# Interface mutations in a minibinder against bacterial gamma-glutamylcyclotransferase

Target, bacterial gamma-glutamylcyclotransferase: MEDNLAEQVTIFFYGLFMDPEALEAKGLRPSRSRQAYVERFALILGARATLRPGGEGRVYGTIMRLTHAEVDQLYSEPSVAAYRPEPVLARLTDGTAELALCFNLPVAPQGPIGNPEYAAALQAVARKIGLPDEYIAEISR

Starting minibinder, 63 residues: NAKYEGMGKKQRKKEMARDEHIAMIKELFIAMKYVSNKKLDKGTKLKSLREAIKMLISIAKKL

Predicted starting complex, target first:
């Protein structure tokens, strides 16, 4: 087994995985979970969520540390296998910046634009983990 | 923090900014090691490397 599989990396989660308890339920052990946001991205909700660069908005979520093996396990499932990693600058609530990977769809979501069921589930997670109320309201729009 | 004790205000701010810059570069290197080790298409790896380079340039310009 290669040593790089045990190395940890920081991930910015903005979808349903942004709840560390959801990851723990999958047998993962995320550490150093902290609220964060990325600037100048738009959250796009189709069948799945993704980020697109552009605009002047923020997308809130959570940064966590996971091992390389844990990240591979998480994104091995068919429902999220199309996601691809790219680096982002995440900002903590105190303004400090941290480099993280985020996982995005390289092609625009297929199917209808907007997804009320996903938006409601995302709002519930966002409320649970304490994201700002103003952001939570924007998710339903 | 003990590292910054005894420094004047200007010196402490400069050292904190340098340490944050270094930490950010280290984390970017770790992230790109993950991307490099995955069986990903060449286009994804190239896009991620390009974004990493842009981020390094942006960090350097701010300091």
């Amino acid at each position: 087994m290669e040593d790089n599989l045990a190395e940890q990396v920081t991930i910015f989660f903005y979808g349903l995985f942004m709840d560390p308890e959801a990851l723990e339920a999958k047998g993962l052990r995320p550490s150093r979970s902290r609220q964060a946001y990325v600037e100048r991205f738009a959250l796009i909700l189709g069948a799945r969520a993704t980020l697109r660069p552009g605009g002047e908005g923020r997308v809130y979520g959570t940064i966590m540390r996971l091992t390389h093996a844990e990240v591979d396990q998480l994104y091995s499932e068919p429902s999220v296998a199309a996601y691809r990693p790219e680096p982002v600058l995440a900002r903590l609530t105190d303004g400090t910046a941290e480099l993280a990977l985020c996982f995005n769809l390289p092609v625009a979501p297929q199917g209808p634009i907007g997804n009320p069921e996903y938006a409601a589930a995302l709002q519930a997670v966002a409320r649970k983990i304490g994201l700002p109320d103003e952001y939570i309201a924007e998710i339903s729009r | 923090n003990a590292k910054y004790e005894g420094m004047g205000k200007k010196q402490r701010k400069k050292e904190m900014a340098r340490d944050e810059h270094i930490a950010m570069i280290k984390e970017l290197f770790i992230a790109m090691k993950y991307v490099s080790n995955k069986k990903l298409d060449k286009g994804t790896k190239l896009k991620s490397l390009r974004e990493a380079i842009k981020m390094l340039i942006s960090i350097a310009k701010k300091l």

The site comprised target strands carrying V9, P85, P87, L89, L99 and L101, the charged residues R65, R84 and E86, and a neighbouring helix bearing H68, V71 and D72. The binder met it with two helices and their connecting loop. All structures and binding effects described here were computed, not measured. Each candidate was made from the current lead, initially the starting design, and compared with it.

## Helix contacts along the target's strands

Candidate 1 changed L to K at position 28 and N to L at position 37, and computed binding went down sharply. Binder L28 had rested on target L99, whereas N37 had only grazed target N4. No reliable bound arrangement emerged. A charge placed against leucine was a plausible cause, although the two mutations were not separated.

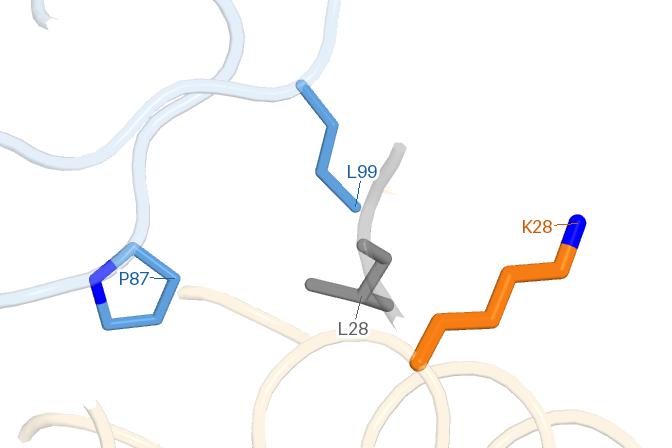
L to K at position 28 near target P87 and L99, with the old side chain gray, the new one orange and target residues blue. In every panel, a dashed line is a polar contact in that particular model; the discussion ignores those that don't recur across predictions.

Candidate 2 combined L to A at position 28 with T to D at position 44, and the modelled interface improved. The smaller A28 still reached target L99, while D44 stayed against target R84 and formed a salt bridge with it, replacing one from binder D41. Binder E20 also gained a hydrogen bond to the backbone of target A97. Charge pairing or reduced bulk may have helped, and both mutations were carried forward.

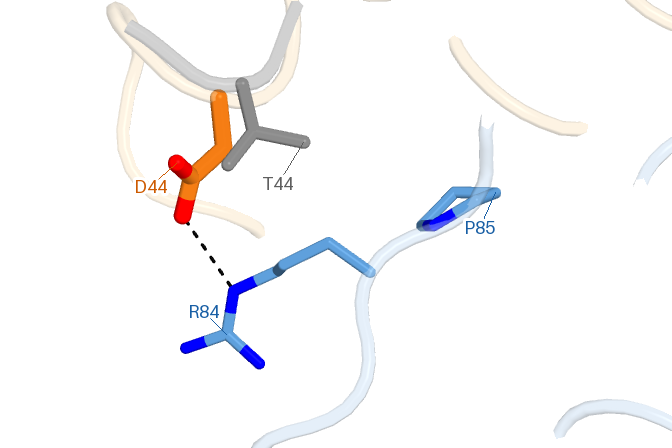
T to D at position 44, beside target R84 and P85.

With E to L at position 20 and K to H at position 33, computed binding went down in candidate 3. H33 formed a hydrogen bond to target E7, where the lead's lysine had no consistent partner. Leucine, however, could not reproduce the bond from E20 to the backbone of target A97, a loss that may have outweighed the gain.

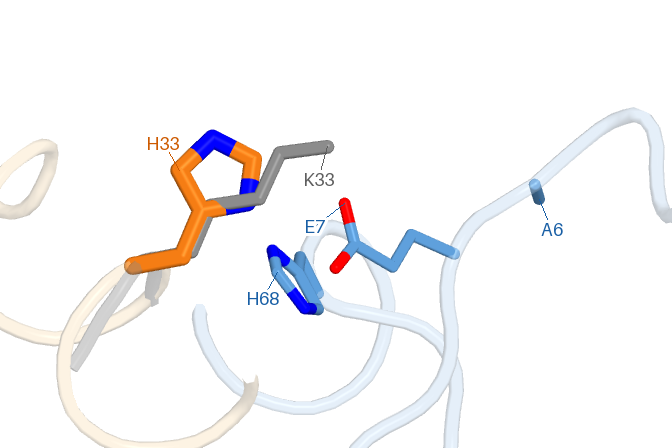
K to H at position 33, with target A6, E7 and H68.

Candidate 4 carried L to W at position 40 and M to L at position 55, and the modelled interface deteriorated. W40 preserved contact with target R84 and P85. L55 kept target P87 and L99 but lost V88 and L89, suggesting that the longer, flexible methionine covered this patch better. Binder V35 also lost its packing against target P85 and L101.

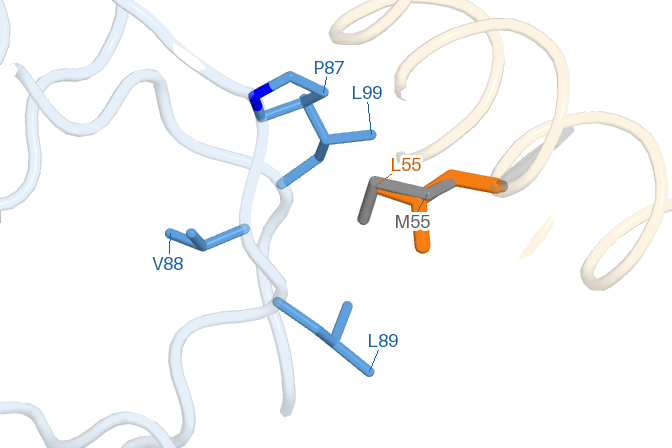
M to L at position 55, with target P87, V88, L89 and L99.

In candidate 5, A to L at position 31 and K to M at position 47 sent computed binding down. L31 touched target L99 and A100 as well as L101, but M47 gave up the salt bridge to target E86. Extra nonpolar contact was not enough, perhaps because of crowding at position 31 or the missing charge pair.

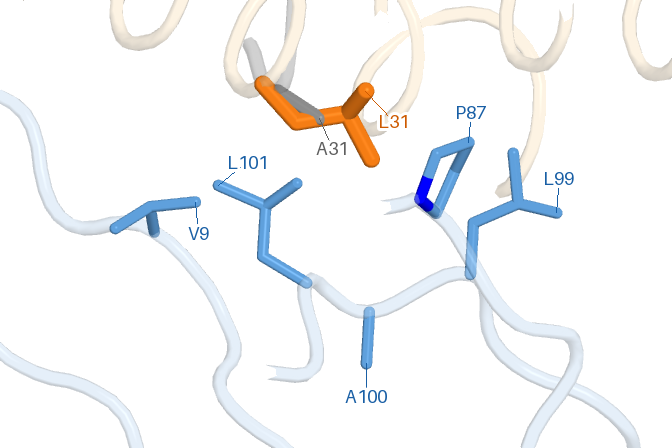
A to L at position 31, near target L99, A100 and L101.

## Charged contacts and their nonpolar neighbours

Candidate 6 introduced A to I at position 28 and D to V at position 44; the modelled interface deteriorated severely. The binder could not be placed with confidence. Valine lacked the charge to pair with target R84, and branched isoleucine may have fitted poorly where alanine had met target L99.

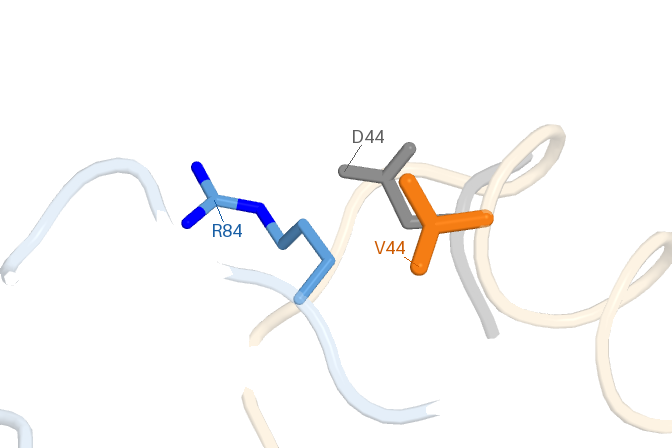
D to V at position 44, with target R84.

After E to T at position 27 and A to Y at position 31, computed binding went down steeply in candidate 7. No dependable complex was predicted. Binder E27 had formed a hydrogen bond with target T10 and a salt bridge with target R65, which short, neutral threonine was unlikely to replace. Tyrosine may also have been too large beside target L101.

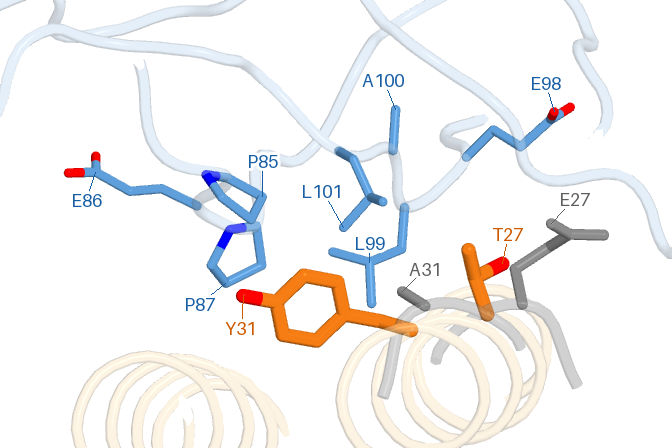
A to Y at position 31 and E to T at position 27, with target P85 to P87 and E98 to L101.

Candidate 8 paired E to I at position 27 with K to E at position 38, and computed binding went far down. Its bound position was likewise uncertain. Isoleucine could make neither of the polar contacts of E27, and the charge reversal at position 38 may have turned a salt bridge with target D72 into repulsion.

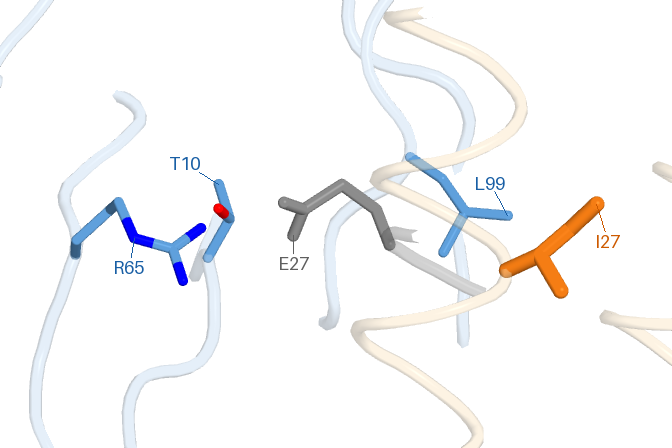
E to I at position 27 near target T10, R65 and L99, with the variant laid onto the earlier design's pose.

## The surfaces around target P87, L89 and V9

Candidate 9 changed E to S at position 51 and A to H at position 52, and the modelled interface improved greatly. Both positions lay against target P87 before and after, so the local contacts did not readily explain the gain. Elsewhere, binder E20 and M24 gained packing against target A97 and L99, respectively, and E27 bonded to the backbone of target T10. Binder A31 and V35 loosened from target L101, and K47 lost its bridge to target E86, suggesting a shift in seating. This candidate became the current lead.

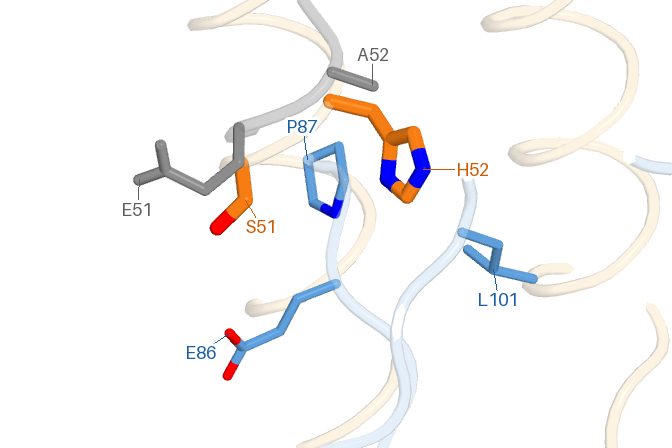
A to H at position 52 and E to S at position 51, with target E86, P87 and L101.

M to Y at position 24 and A to G at position 31 brought computed binding down in candidate 10. Y24 added target E98 to methionine's contacts with L89, A97 and L99, while binder E20 lost its packing against target A97. Like alanine, G31 only brushed target V9 and L101, but glycine may have destabilised the helix.

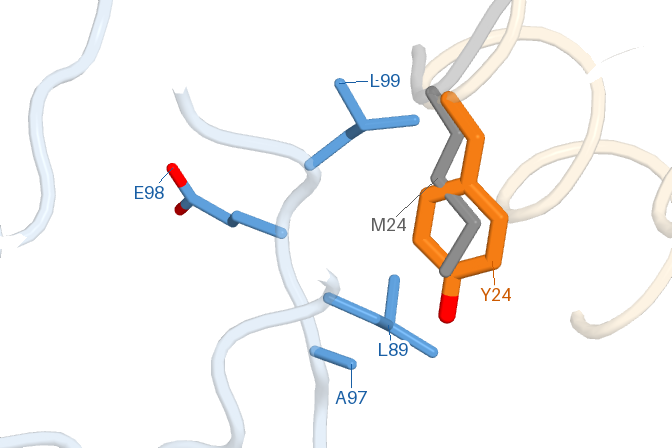
M to Y at position 24, with target L89, A97, E98 and L99.

In candidate 11, with I to Q at position 30 and S to M at position 48, the modelled interface deteriorated markedly. Q30 traded contact with target V9 for hydrogen bonds to target E7 and H68. M48 lay against target R84 and P85 but lacked serine's hydrogen bond to the P85 backbone. Its bulk may have disturbed nearby residues, since binder L40 and D44 lost packing and K38 lost its salt bridge.

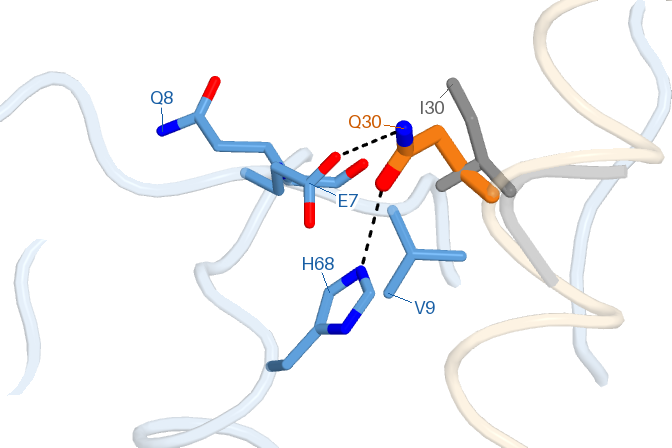
I to Q at position 30, with target E7, Q8, V9 and H68.

Candidate 12 combined A to F at position 31 with K to G at position 33, and computed binding went down sharply. The prediction gave no trustworthy placement. Phenylalanine may have overfilled the space near target V9 and L101, while glycine removed the side chain that, in this lead, formed a salt bridge with target E7.

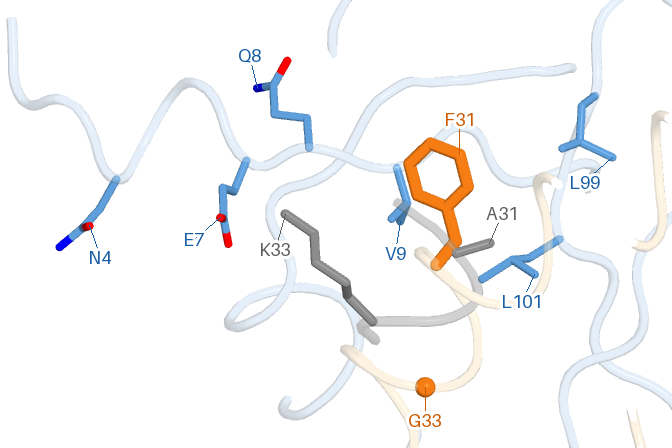
A to F at position 31 and K to G at position 33, near target E7, V9, L99 and L101.

## The loop between the binder's helices

Candidate 13 carried L to Q at position 40 and M to F at position 55; the modelled interface deteriorated greatly. With no reliable complex, the cause could only be inferred. Polar glutamine may have been a poor substitute for leucine against target R84 and P85, and a rigid ring may not have followed target P87, V88 and L99 as methionine had.

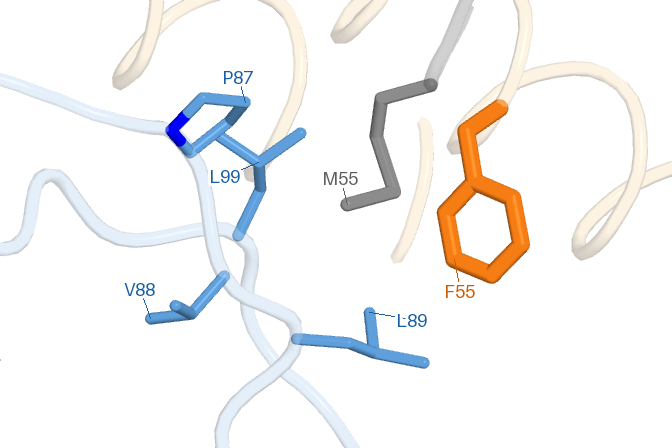
M to F at position 55 near target P87, V88, L89 and L99, with the variant laid onto the earlier design's pose.

K to M at position 38 and S to D at position 51 left computed binding essentially unchanged in candidate 14. M38 exchanged the salt bridge to target D72 for packing against target P85, and D51 stayed on target P87. The bridge therefore seemed replaceable in this setting. Neither mutation was carried forward.

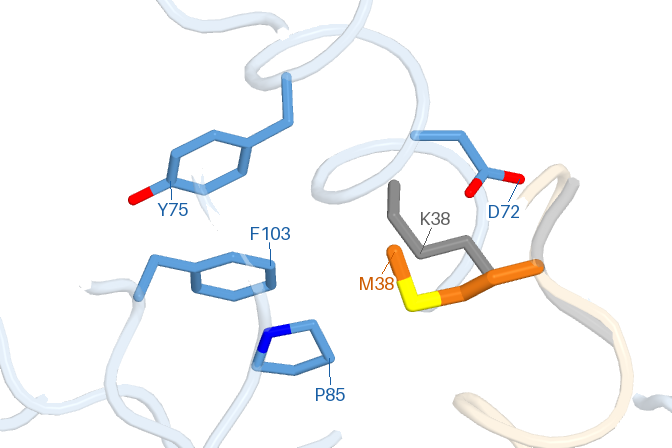
K to M at position 38, with target D72, Y75, P85 and F103.

Candidate 15 changed K to A at position 38 and L to N at position 40, and computed binding went down steeply. A38 merely skimmed target D72, and N40 left target R84 and P85 for faint contact with D72 and Y75. Unlike the previous candidate, this one surrendered both the loop's salt bridge and its nonpolar packing, which may explain the difference.

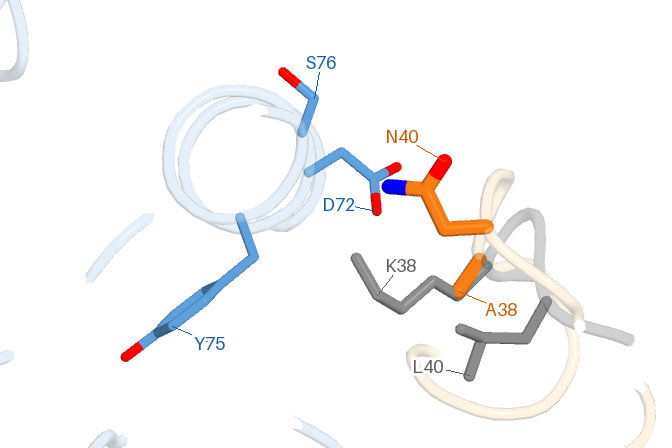
L to N at position 40 and K to A at position 38 near target D72, Y75 and S76, with the old binder laid onto the new pose.

## The face of the binder's first helix

With A to Q at position 31 and V to M at position 35, the modelled interface deteriorated in candidate 16. Q31 pressed against target V9, L99 and L101 and bonded to the L99 backbone, while M35 kept target P85. However, binder E27 lost a hydrogen bond to target T10, A28 left target L99, and L40 left target P85. The larger side chains may have displaced these contacts.

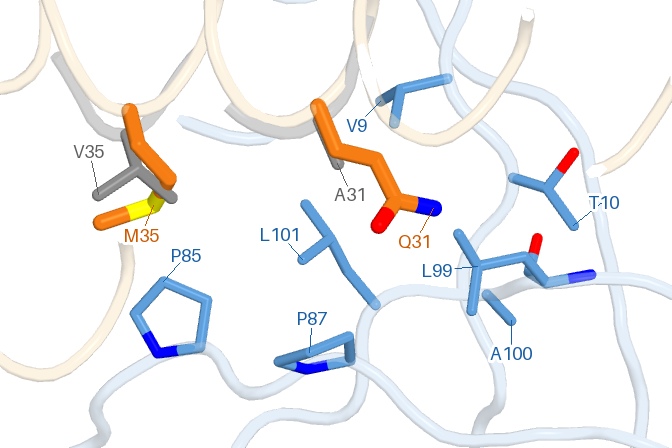
A to Q at position 31 and V to M at position 35, near target V9, P85, L99 and L101.

Candidate 17 paired H to R at position 21 with M to Q at position 24, and computed binding went up. Neither residue at position 21 had a persistent target contact. Q24 lost target L99 but kept L89 and formed a hydrogen bond to the backbone of target A97, while binder A31 regained target L101. An amide may suit this exposed strand backbone, although its effect was not isolated. Both mutations were kept.

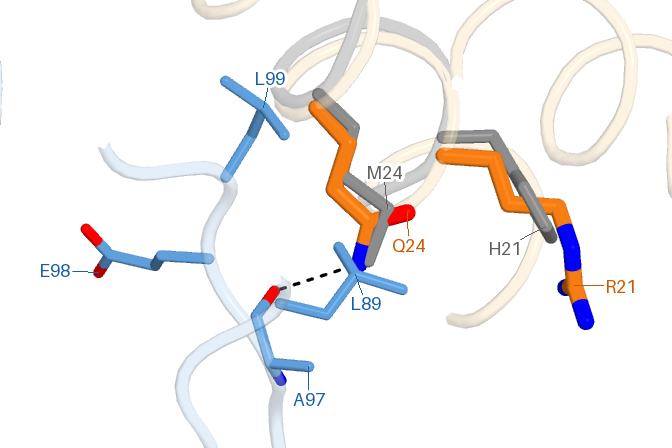
M to Q at position 24 and H to R at position 21, with target L89, A97, E98 and L99.

## The interface as a whole

Candidate 17 was the best overall, with computed binding far above that of the start. It differed from the start by R21, Q24, A28, D44, S51 and H52.

Final sequence: NAKYEGMGKKQRKKEMARDERIAQIKEAFIAMKYVSNKKLDKGDKLKSLRSHIKMLISIAKKL

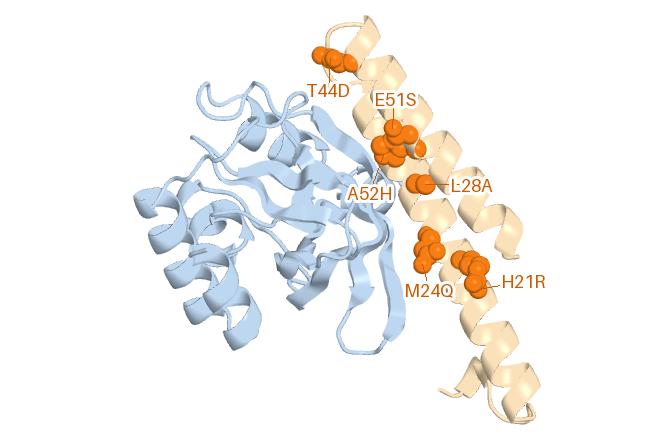
The whole final complex, with the target pale blue, the binder pale orange and side chains that differ from the start as orange spheres.

Because mutations came in pairs, preferences at single positions remained inferences. On the first helix, the predictions favored alanine at positions 28 and 31, facing target L99 and L101, and nonpolar I30 against target V9. They favored polar E20 and Q24 at the backbone of target A97, and acidic E27 at target T10 and R65. Binder Y34 contacted target H68, V71, D72, L101 and F103, but was never varied.

In the loop and second helix, the predictions favored nonpolar L40 against target R84 and P85, acidic D44 at target R84, and small, hydrogen-bonding S48 at the backbone of target P85. S51 with H52 suited target P87, and flexible M55 spanned the adjoining nonpolar patch. Position 38 accepted lysine or, alongside D51, methionine.

The predictions disfavored candidates with larger side chains or glycine at position 31, lysine or isoleucine at 28, loss of the acids at 20, 27 or 44, or replacement of I30, L40, S48 or M55. Added contacts at one position often failed to raise computed binding when existing contacts were lost elsewhere.